Client: The target is Immunity protein 74 from Capnocytophaga, possibly just one domain of it: MVKIEKITRGQITISYKGQYYNILGEGLLLTEGNAYSYIIYRNSIDNTLSYVEQETILQAIIEHFWSKGQKVIIE

The starting binder is a nanobody: QLQLVESGGGLVQAGGSMRLSCAASGSISGHFMGWHRQAPGKQRELVAAIHGKGTFYDDSVKGRFTISRDNTKNTVYLQMNSLKVEDTAVYYCARDKFDFSGKNTYWGQGTQVTVSS

Here is the predicted structure of the unmutated complex.
């Protein structure tokens, strides 16, 4: 299972299958009428993970921000 | 090609309730499913989404609308309570791999919801 360990302005740390991964991103200032709070740079995900594993990680991150009423941008 | 068919829309008085259904012609398991709405003169906006056990609700509907799904029937639902005139819109069911990617999104034809005062 994917667990979100830490979120900073520049990266998200997750754990998956006993390993830690750092995914680059960018924290966004909240704008009026816009719930986007973060940009995830998907090409920063460890490329030794399969495409399906990378999708699983991205989907878990999206759900994490949803739990806070927030949306993310995947670039 | 996947088809999504919405039903359950119509006319309702403010304060009322309505339930929308979206029947998919194929599997919805493992996909992001969502309800969007478009009012006249406005852009289509995400209202609610569901993936796995996770849900998202726009602030304008939080506490009033509930998204749910039945994977065995490939159907997604939107329960709408305490309806307001500003909820008047065409409601679209959507399937996507990620909740903000528009290029690979499948859309239904929409169902009109009209809330009268």

How does it sit on the target?

Consultant: The structures are computed, and every effect comes from a model's rating of the interface rather than a measurement. Numbering runs sequentially along each chain, without an antibody scheme.

The binder covers a largely helical patch. In CDR1, Phe32 rests against target Gln59, Ile62 and Trp66. In CDR2, Ala49, His51 and Phe56 also meet Trp66, with His51 hydrogen bonding to target Glu63. In CDR3, Lys97 forms a salt bridge with target Glu55 and a backbone hydrogen bond to Gln59, while Phe98 lies across target Glu55, Leu58, Gln59 and Ile62.

Client: The first trial pairs p.Gly54Phe with p.Thr55Val in the binder's CDR2. Is that an upgrade?

Consultant: Yes, a predicted upgrade, and it becomes the template, the design that further changes build on. Gly54 only grazes the target, whereas Phe54 lies against its Glu63. Val55, like the threonine, just brushes target Trp66. Binder Phe98 gains target Ile74, and His51 stops packing against Glu63. The new ring may bury more surface, but the two changes cannot be credited separately.

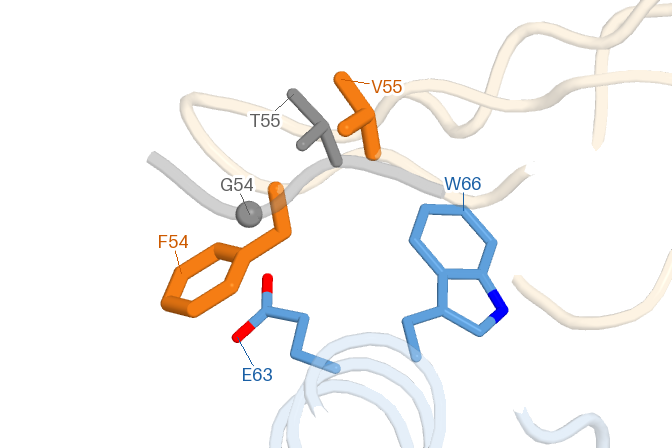
Changes p.Gly54Phe and p.Thr55Val, with old side chains gray, new ones orange, and target Glu63 and Trp66 blue. These views use one predicted model apiece and draw its polar contacts as dashes; the description keeps to bonds found in a majority of the models.

Client: How does p.Phe56Val compare with the template in affinity?

Consultant: It is predicted to fall far short. The binder's Phe56 touches target Trp66, Gly69 and Lys71, and with valine no reliable pose emerges. This template may depend on the ring's reach.

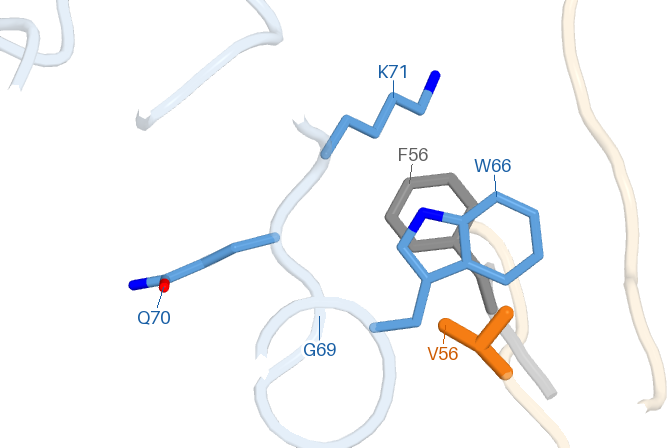
Change p.Phe56Val beside target Trp66, Gly69, Gln70 and Lys71.

Client: Could p.Phe56Arg weaken the interaction?

Consultant: Yes, it is expected to weaken it greatly, and the binder cannot be placed with confidence. Arginine has length, but it trades the ring against target Trp66 for a positive charge near target Lys71, plausibly a poor match.

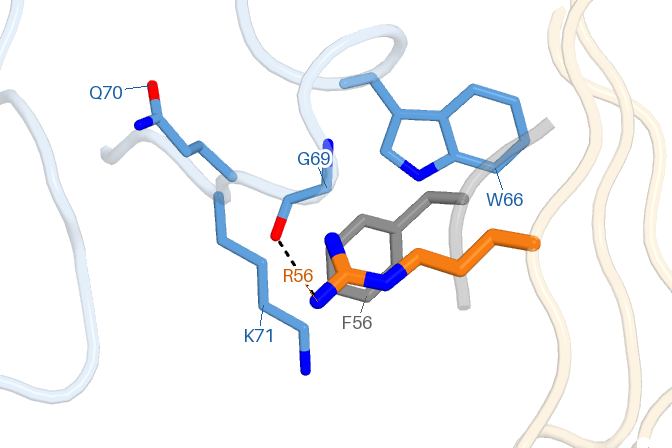
Change p.Phe56Arg beside target Trp66, Gly69, Gln70 and Lys71.

Client: Is p.Phe32Leu with p.Phe98Gln an upgrade?

Consultant: No, a large predicted downgrade, with no dependable pose. Both binder rings cover target Gln59 and Ile62. A smaller leucine and a polar glutamine probably shield that surface less well, though either change could be responsible.

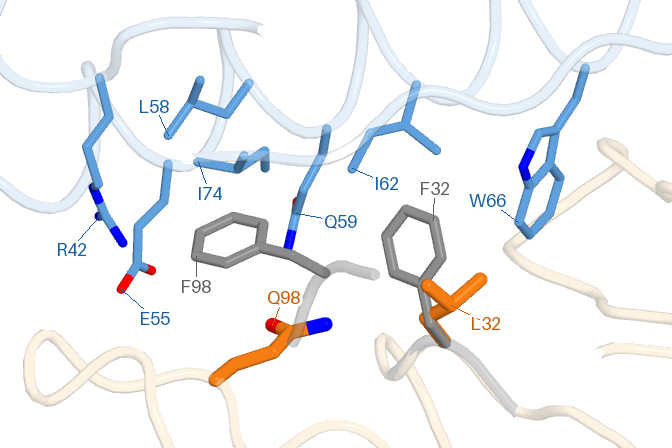
Changes p.Phe32Leu and p.Phe98Gln laid onto the template's pose, near target Leu58, Gln59, Ile62 and Trp66.

Client: How does p.Phe54Arg with p.Lys97Ala measure up against the template?

Consultant: Its predicted affinity is far lower, and its placement is uncertain. Alanine cannot keep the salt bridge to target Glu55. Arginine could in principle pair with target Glu63, where the ring sits, but nothing suggests that it compensates.

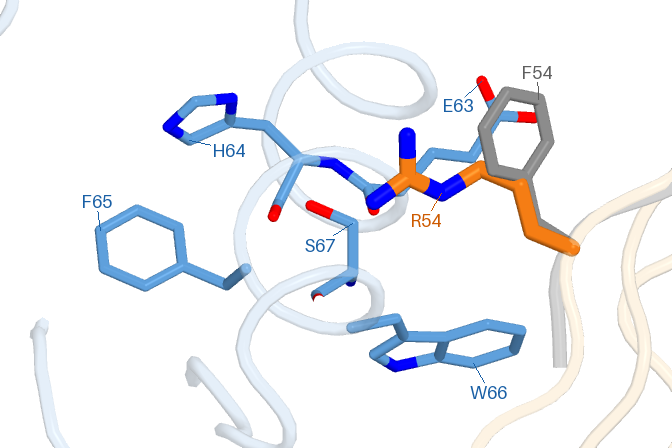
Change p.Phe54Arg laid onto the template's pose, near target Glu63, Trp66 and Ser67.

Client: Could p.His31Tyr weaken binding?

Consultant: Unlikely; it is predicted to strengthen it, so Tyr31 joins the template. Neither side chain at this CDR1 position holds a steady contact with the target, so the effect looks indirect. Binder Gly30 gains a backbone hydrogen bond to target Gln59, Phe32 reaches target Glu63, and framework Leu46 meets target Trp66. Meanwhile, binder His51 leaves Trp66, and Phe56 leaves target Gly69 and Lys71. The loops may be settling differently.

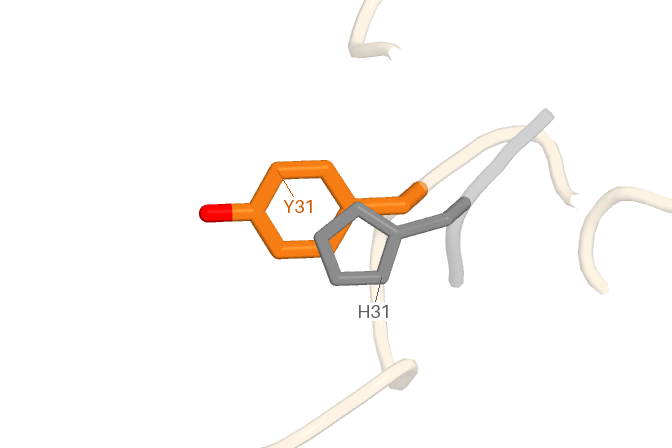
Change p.His31Tyr, with no target residue close enough to be drawn.

Client: Is p.Phe32Ala with p.His51Leu an upgrade?

Consultant: No, more of a sidegrade in the predictions, so the template stays. Ala32 gives up the ring's broad contact and only skims target Trp66. Leu51 loses histidine's hydrogen bonds to target Gln59 and Glu63, but nestles against both and against Trp66. Binder Phe56 picks up target Gly69, Gln70 and Lys71, while binder Leu46, Phe54 and Asp99 come off Trp66. The new packing may offset the losses.

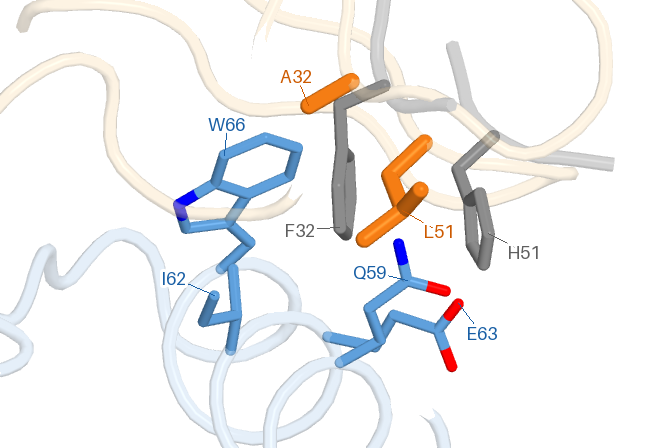
Changes p.Phe32Ala and p.His51Leu beside target Gln59, Ile62, Glu63 and Trp66.

Client: How does p.Phe32Gln compare with the template?

Consultant: It falls far short in predicted affinity, without a trustworthy pose. The binder's Phe32 spans target Gln59, Ile62, Glu63 and Trp66. A flexible, polar amide is probably a poor partner for the isoleucine and tryptophan.

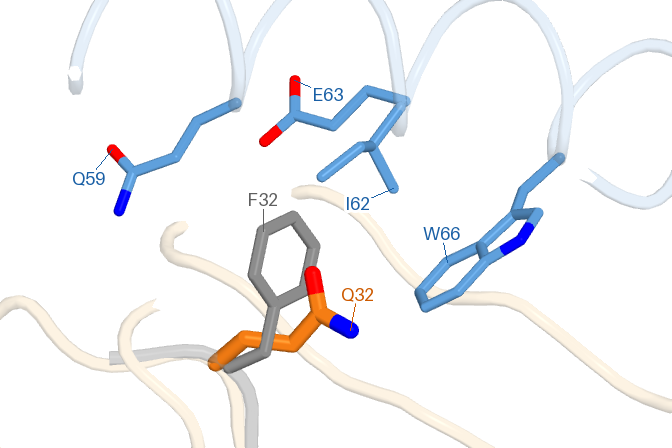
Change p.Phe32Gln laid onto the template's pose, near target Gln59, Ile62, Glu63 and Trp66.

Client: Could p.Phe56Tyr with p.Asp99Tyr weaken the interaction?

Consultant: Yes, the prediction is much weaker binding and no clear pose. Both original binder residues touch target Trp66, one from CDR2 and one from CDR3. An added hydroxyl and an added ring might crowd it, but their effects are not separated.

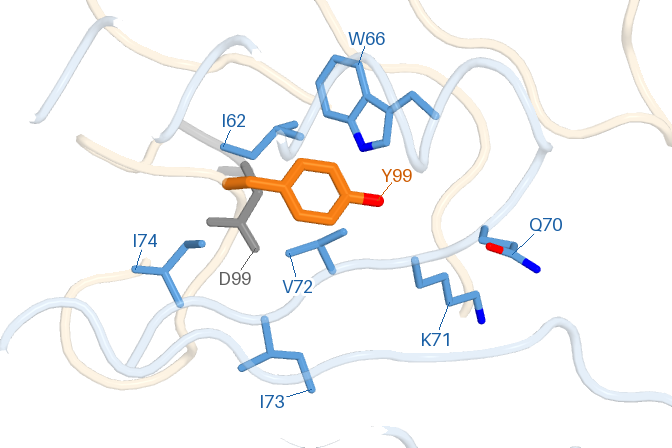
Change p.Asp99Tyr beside target Ile62, Trp66 and Gln70 through Ile74.

Client: Is p.Asp99Val alone an upgrade?

Consultant: No, a steep predicted downgrade that leaves the placement unresolved. The binder's Asp99 leans on target Trp66 without a salt bridge, so its contacts do not explain why valine fares so badly. Aspartate may help shape CDR3.

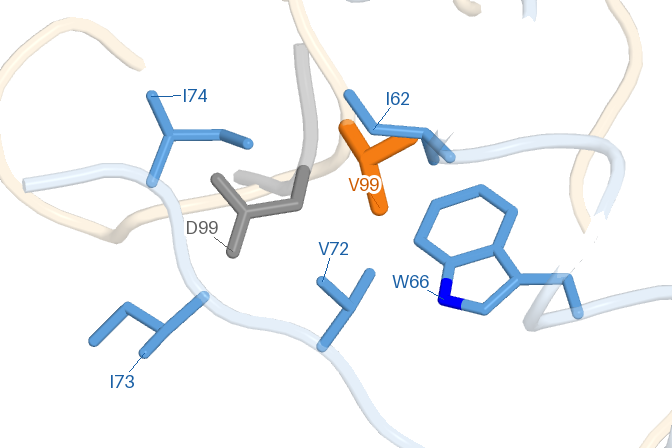
Change p.Asp99Val laid onto the template's pose, near target Ile62, Trp66 and Val72 through Ile74.

Client: Where does p.Phe32Val with p.His51Ile stand relative to the template?

Consultant: Far below it in predicted affinity, with no convincing pose. The binder loses a ring against target Ile62 and Trp66, plus hydrogen bonds to target Gln59 and Glu63. Since alanine and leucine are tolerated together here, shape may matter: valine and isoleucine branch close to the backbone and may not repack as readily.

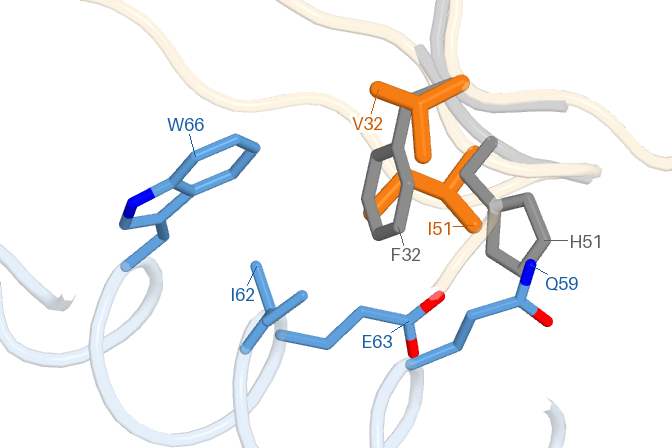
Changes p.Phe32Val and p.His51Ile laid onto the template's pose, near target Gln59, Ile62, Glu63 and Trp66.

Client: Could p.Phe54Arg with p.Asp99Phe loosen the complex?

Consultant: Yes, it is expected to loosen it severely, and no firm pose results. In the template, Phe54 touches target Glu63 and Trp66, and Asp99 shares that tryptophan. Losing the aspartate might be enough, judging by p.Asp99Val, so arginine's part is unclear.

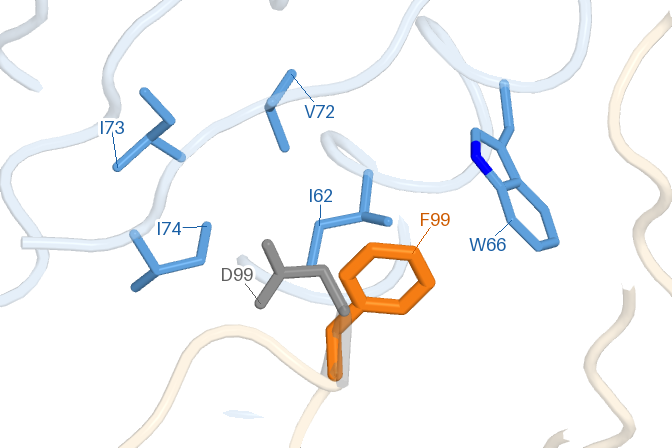
Change p.Asp99Phe beside target Ile62, Trp66 and Val72 through Ile74.

Client: Is p.Phe98Thr an upgrade?

Consultant: No, a major predicted downgrade. The binder's Phe98 reaches target Arg42, Glu55, Leu58, Gln59 and Ile62, while threonine keeps only Leu58 and Ile62. It seems too small to cover both the hydrophobic spot and the polar side chains around it.

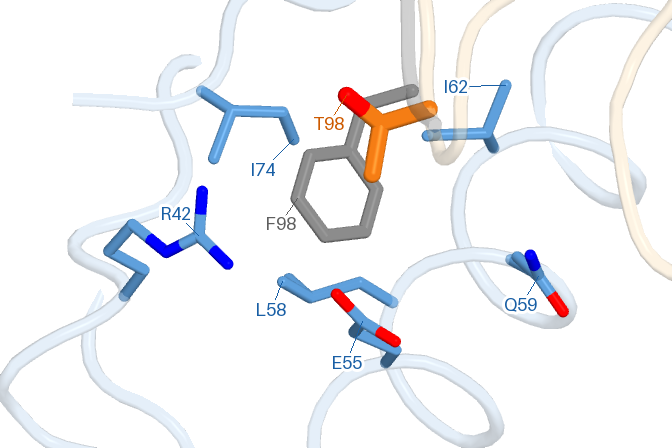
Change p.Phe98Thr beside target Arg42, Glu55, Leu58, Gln59, Ile62 and Ile74.

Client: How does p.His51Ile by itself compare with the template?

Consultant: It is predicted to bind far less well, and its pose is unreliable. Isoleucine cannot reproduce histidine's hydrogen bonds to target Gln59 and Glu63. Neither can leucine, which is tolerated alongside binder Ala32, so branching or the neighboring residue probably matters too.

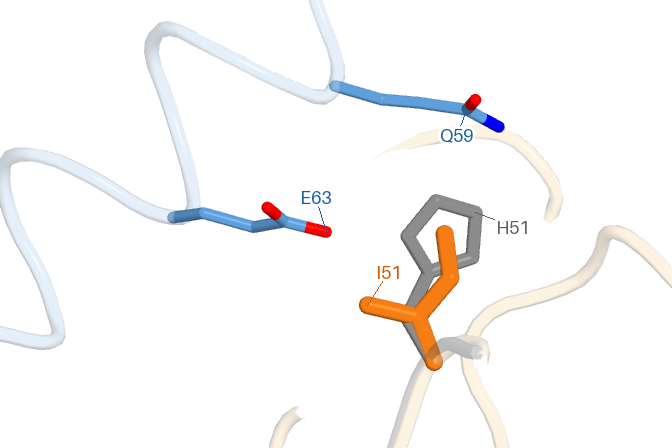
Change p.His51Ile laid onto the template's pose, near target Gln59 and Glu63.

Client: Could p.His51Phe with p.Phe54Leu weaken the interaction?

Consultant: Yes, sharply, according to the prediction, which offers no secure placement. Phe51 would present a bulkier ring with no hydrogen bonding groups to target Gln59 and Glu63. Leu54 would offer less surface to target Glu63 and Trp66. Either could contribute.

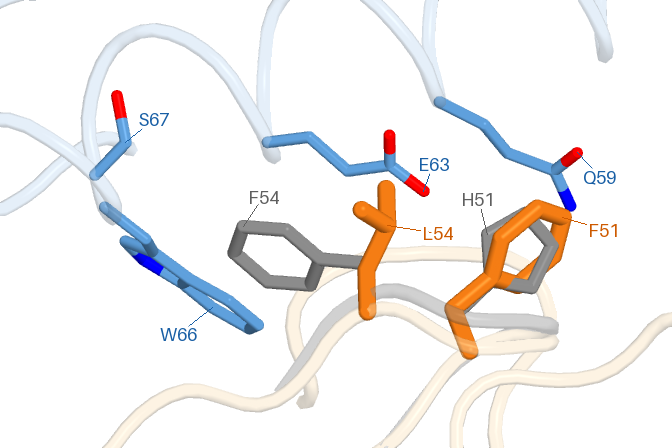
Changes p.His51Phe and p.Phe54Leu laid onto the template's pose, near target Gln59, Glu63, Trp66 and Ser67.

Client: Is p.Phe56Val an upgrade on the current template?

Consultant: Yes, this time it is a predicted upgrade, and it is carried forward. Both phenylalanine and valine touch only target Trp66 here. The sole sequence difference from the earlier trial of this change is binder Tyr31. With that in place, the ring no longer reaches target Gly69 and Lys71, so a compact hydrophobic side chain may fit better.

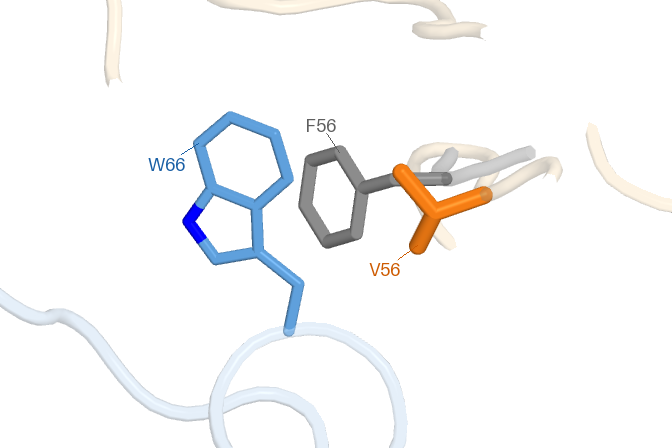
Change p.Phe56Val beside target Trp66.

Client: How does p.Gly30Pro with p.Phe98Gly compare with that template?

Consultant: It falls far short in predicted affinity, and the binder sits differently. Pro30 lacks glycine's backbone hydrogen bond to target Gln59 and merely brushes target Arg42. Gly98 loses the ring's packing and only skims target Trp66, Val72 and Ile73. Proline restricts a backbone and glycine frees it, so both loops may also change shape.

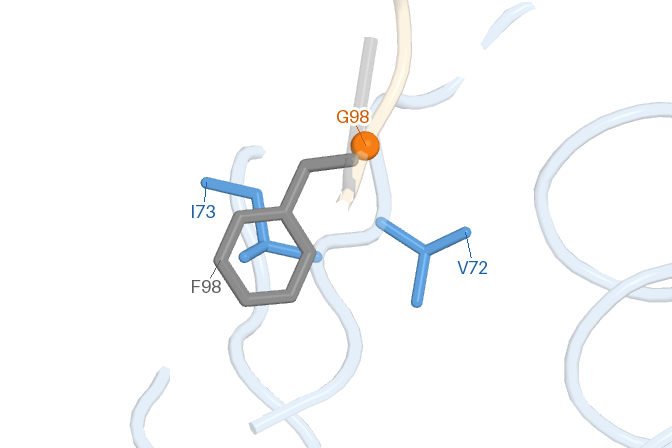
Change p.Phe98Gly near target Val72 and Ile73, with the old binder laid onto the variant's pose.

Client: Which design comes out best overall?

Consultant: The one carrying p.His31Tyr, p.Gly54Phe, p.Thr55Val and p.Phe56Val: QLQLVESGGGLVQAGGSMRLSCAASGSISGYFMGWHRQAPGKQRELVAAIHGKFVVYDDSVKGRFTISRDNTKNTVYLQMNSLKVEDTAVYYCARDKFDFSGKNTYWGQGTQVTVSS

It is predicted to bind far better than the start, though confidence in its modelled interface is moderate.

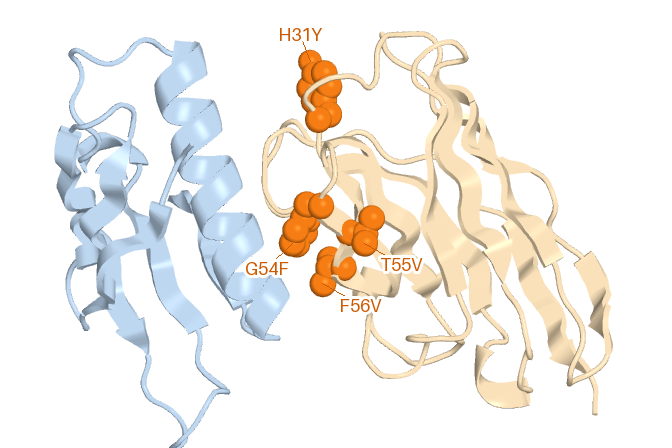
The whole final complex, with the target pale blue, the binder pale orange, and side chains that differ from the start as orange spheres.

Client: What does this target want from a binder?

Consultant: The predictions favor hydrophobic cover over target Leu58, Ile62 and Trp66. Binder Phe98 and Phe32 supply broad rings, while Leu46, Ala49, Phe54, Val56, Asp99 and Phe100 gather around the tryptophan. They also favor polar partners along the helix: binder Lys97 for target Glu55, His51 for target Gln59 and Glu63, and the Gly30 backbone for Gln59. Tyrosine is preferred at binder position 31 despite having no steady contact, and valine is favored at 56 only with that tyrosine present.

On the binder, they argue against shrinking Phe98, making position 32 polar, putting arginine at 56, or swapping Asp99 for a hydrophobic residue. Phe32 and His51 are best kept, since among the replacements tried only the Ala32 and Leu51 pair holds its predicted affinity.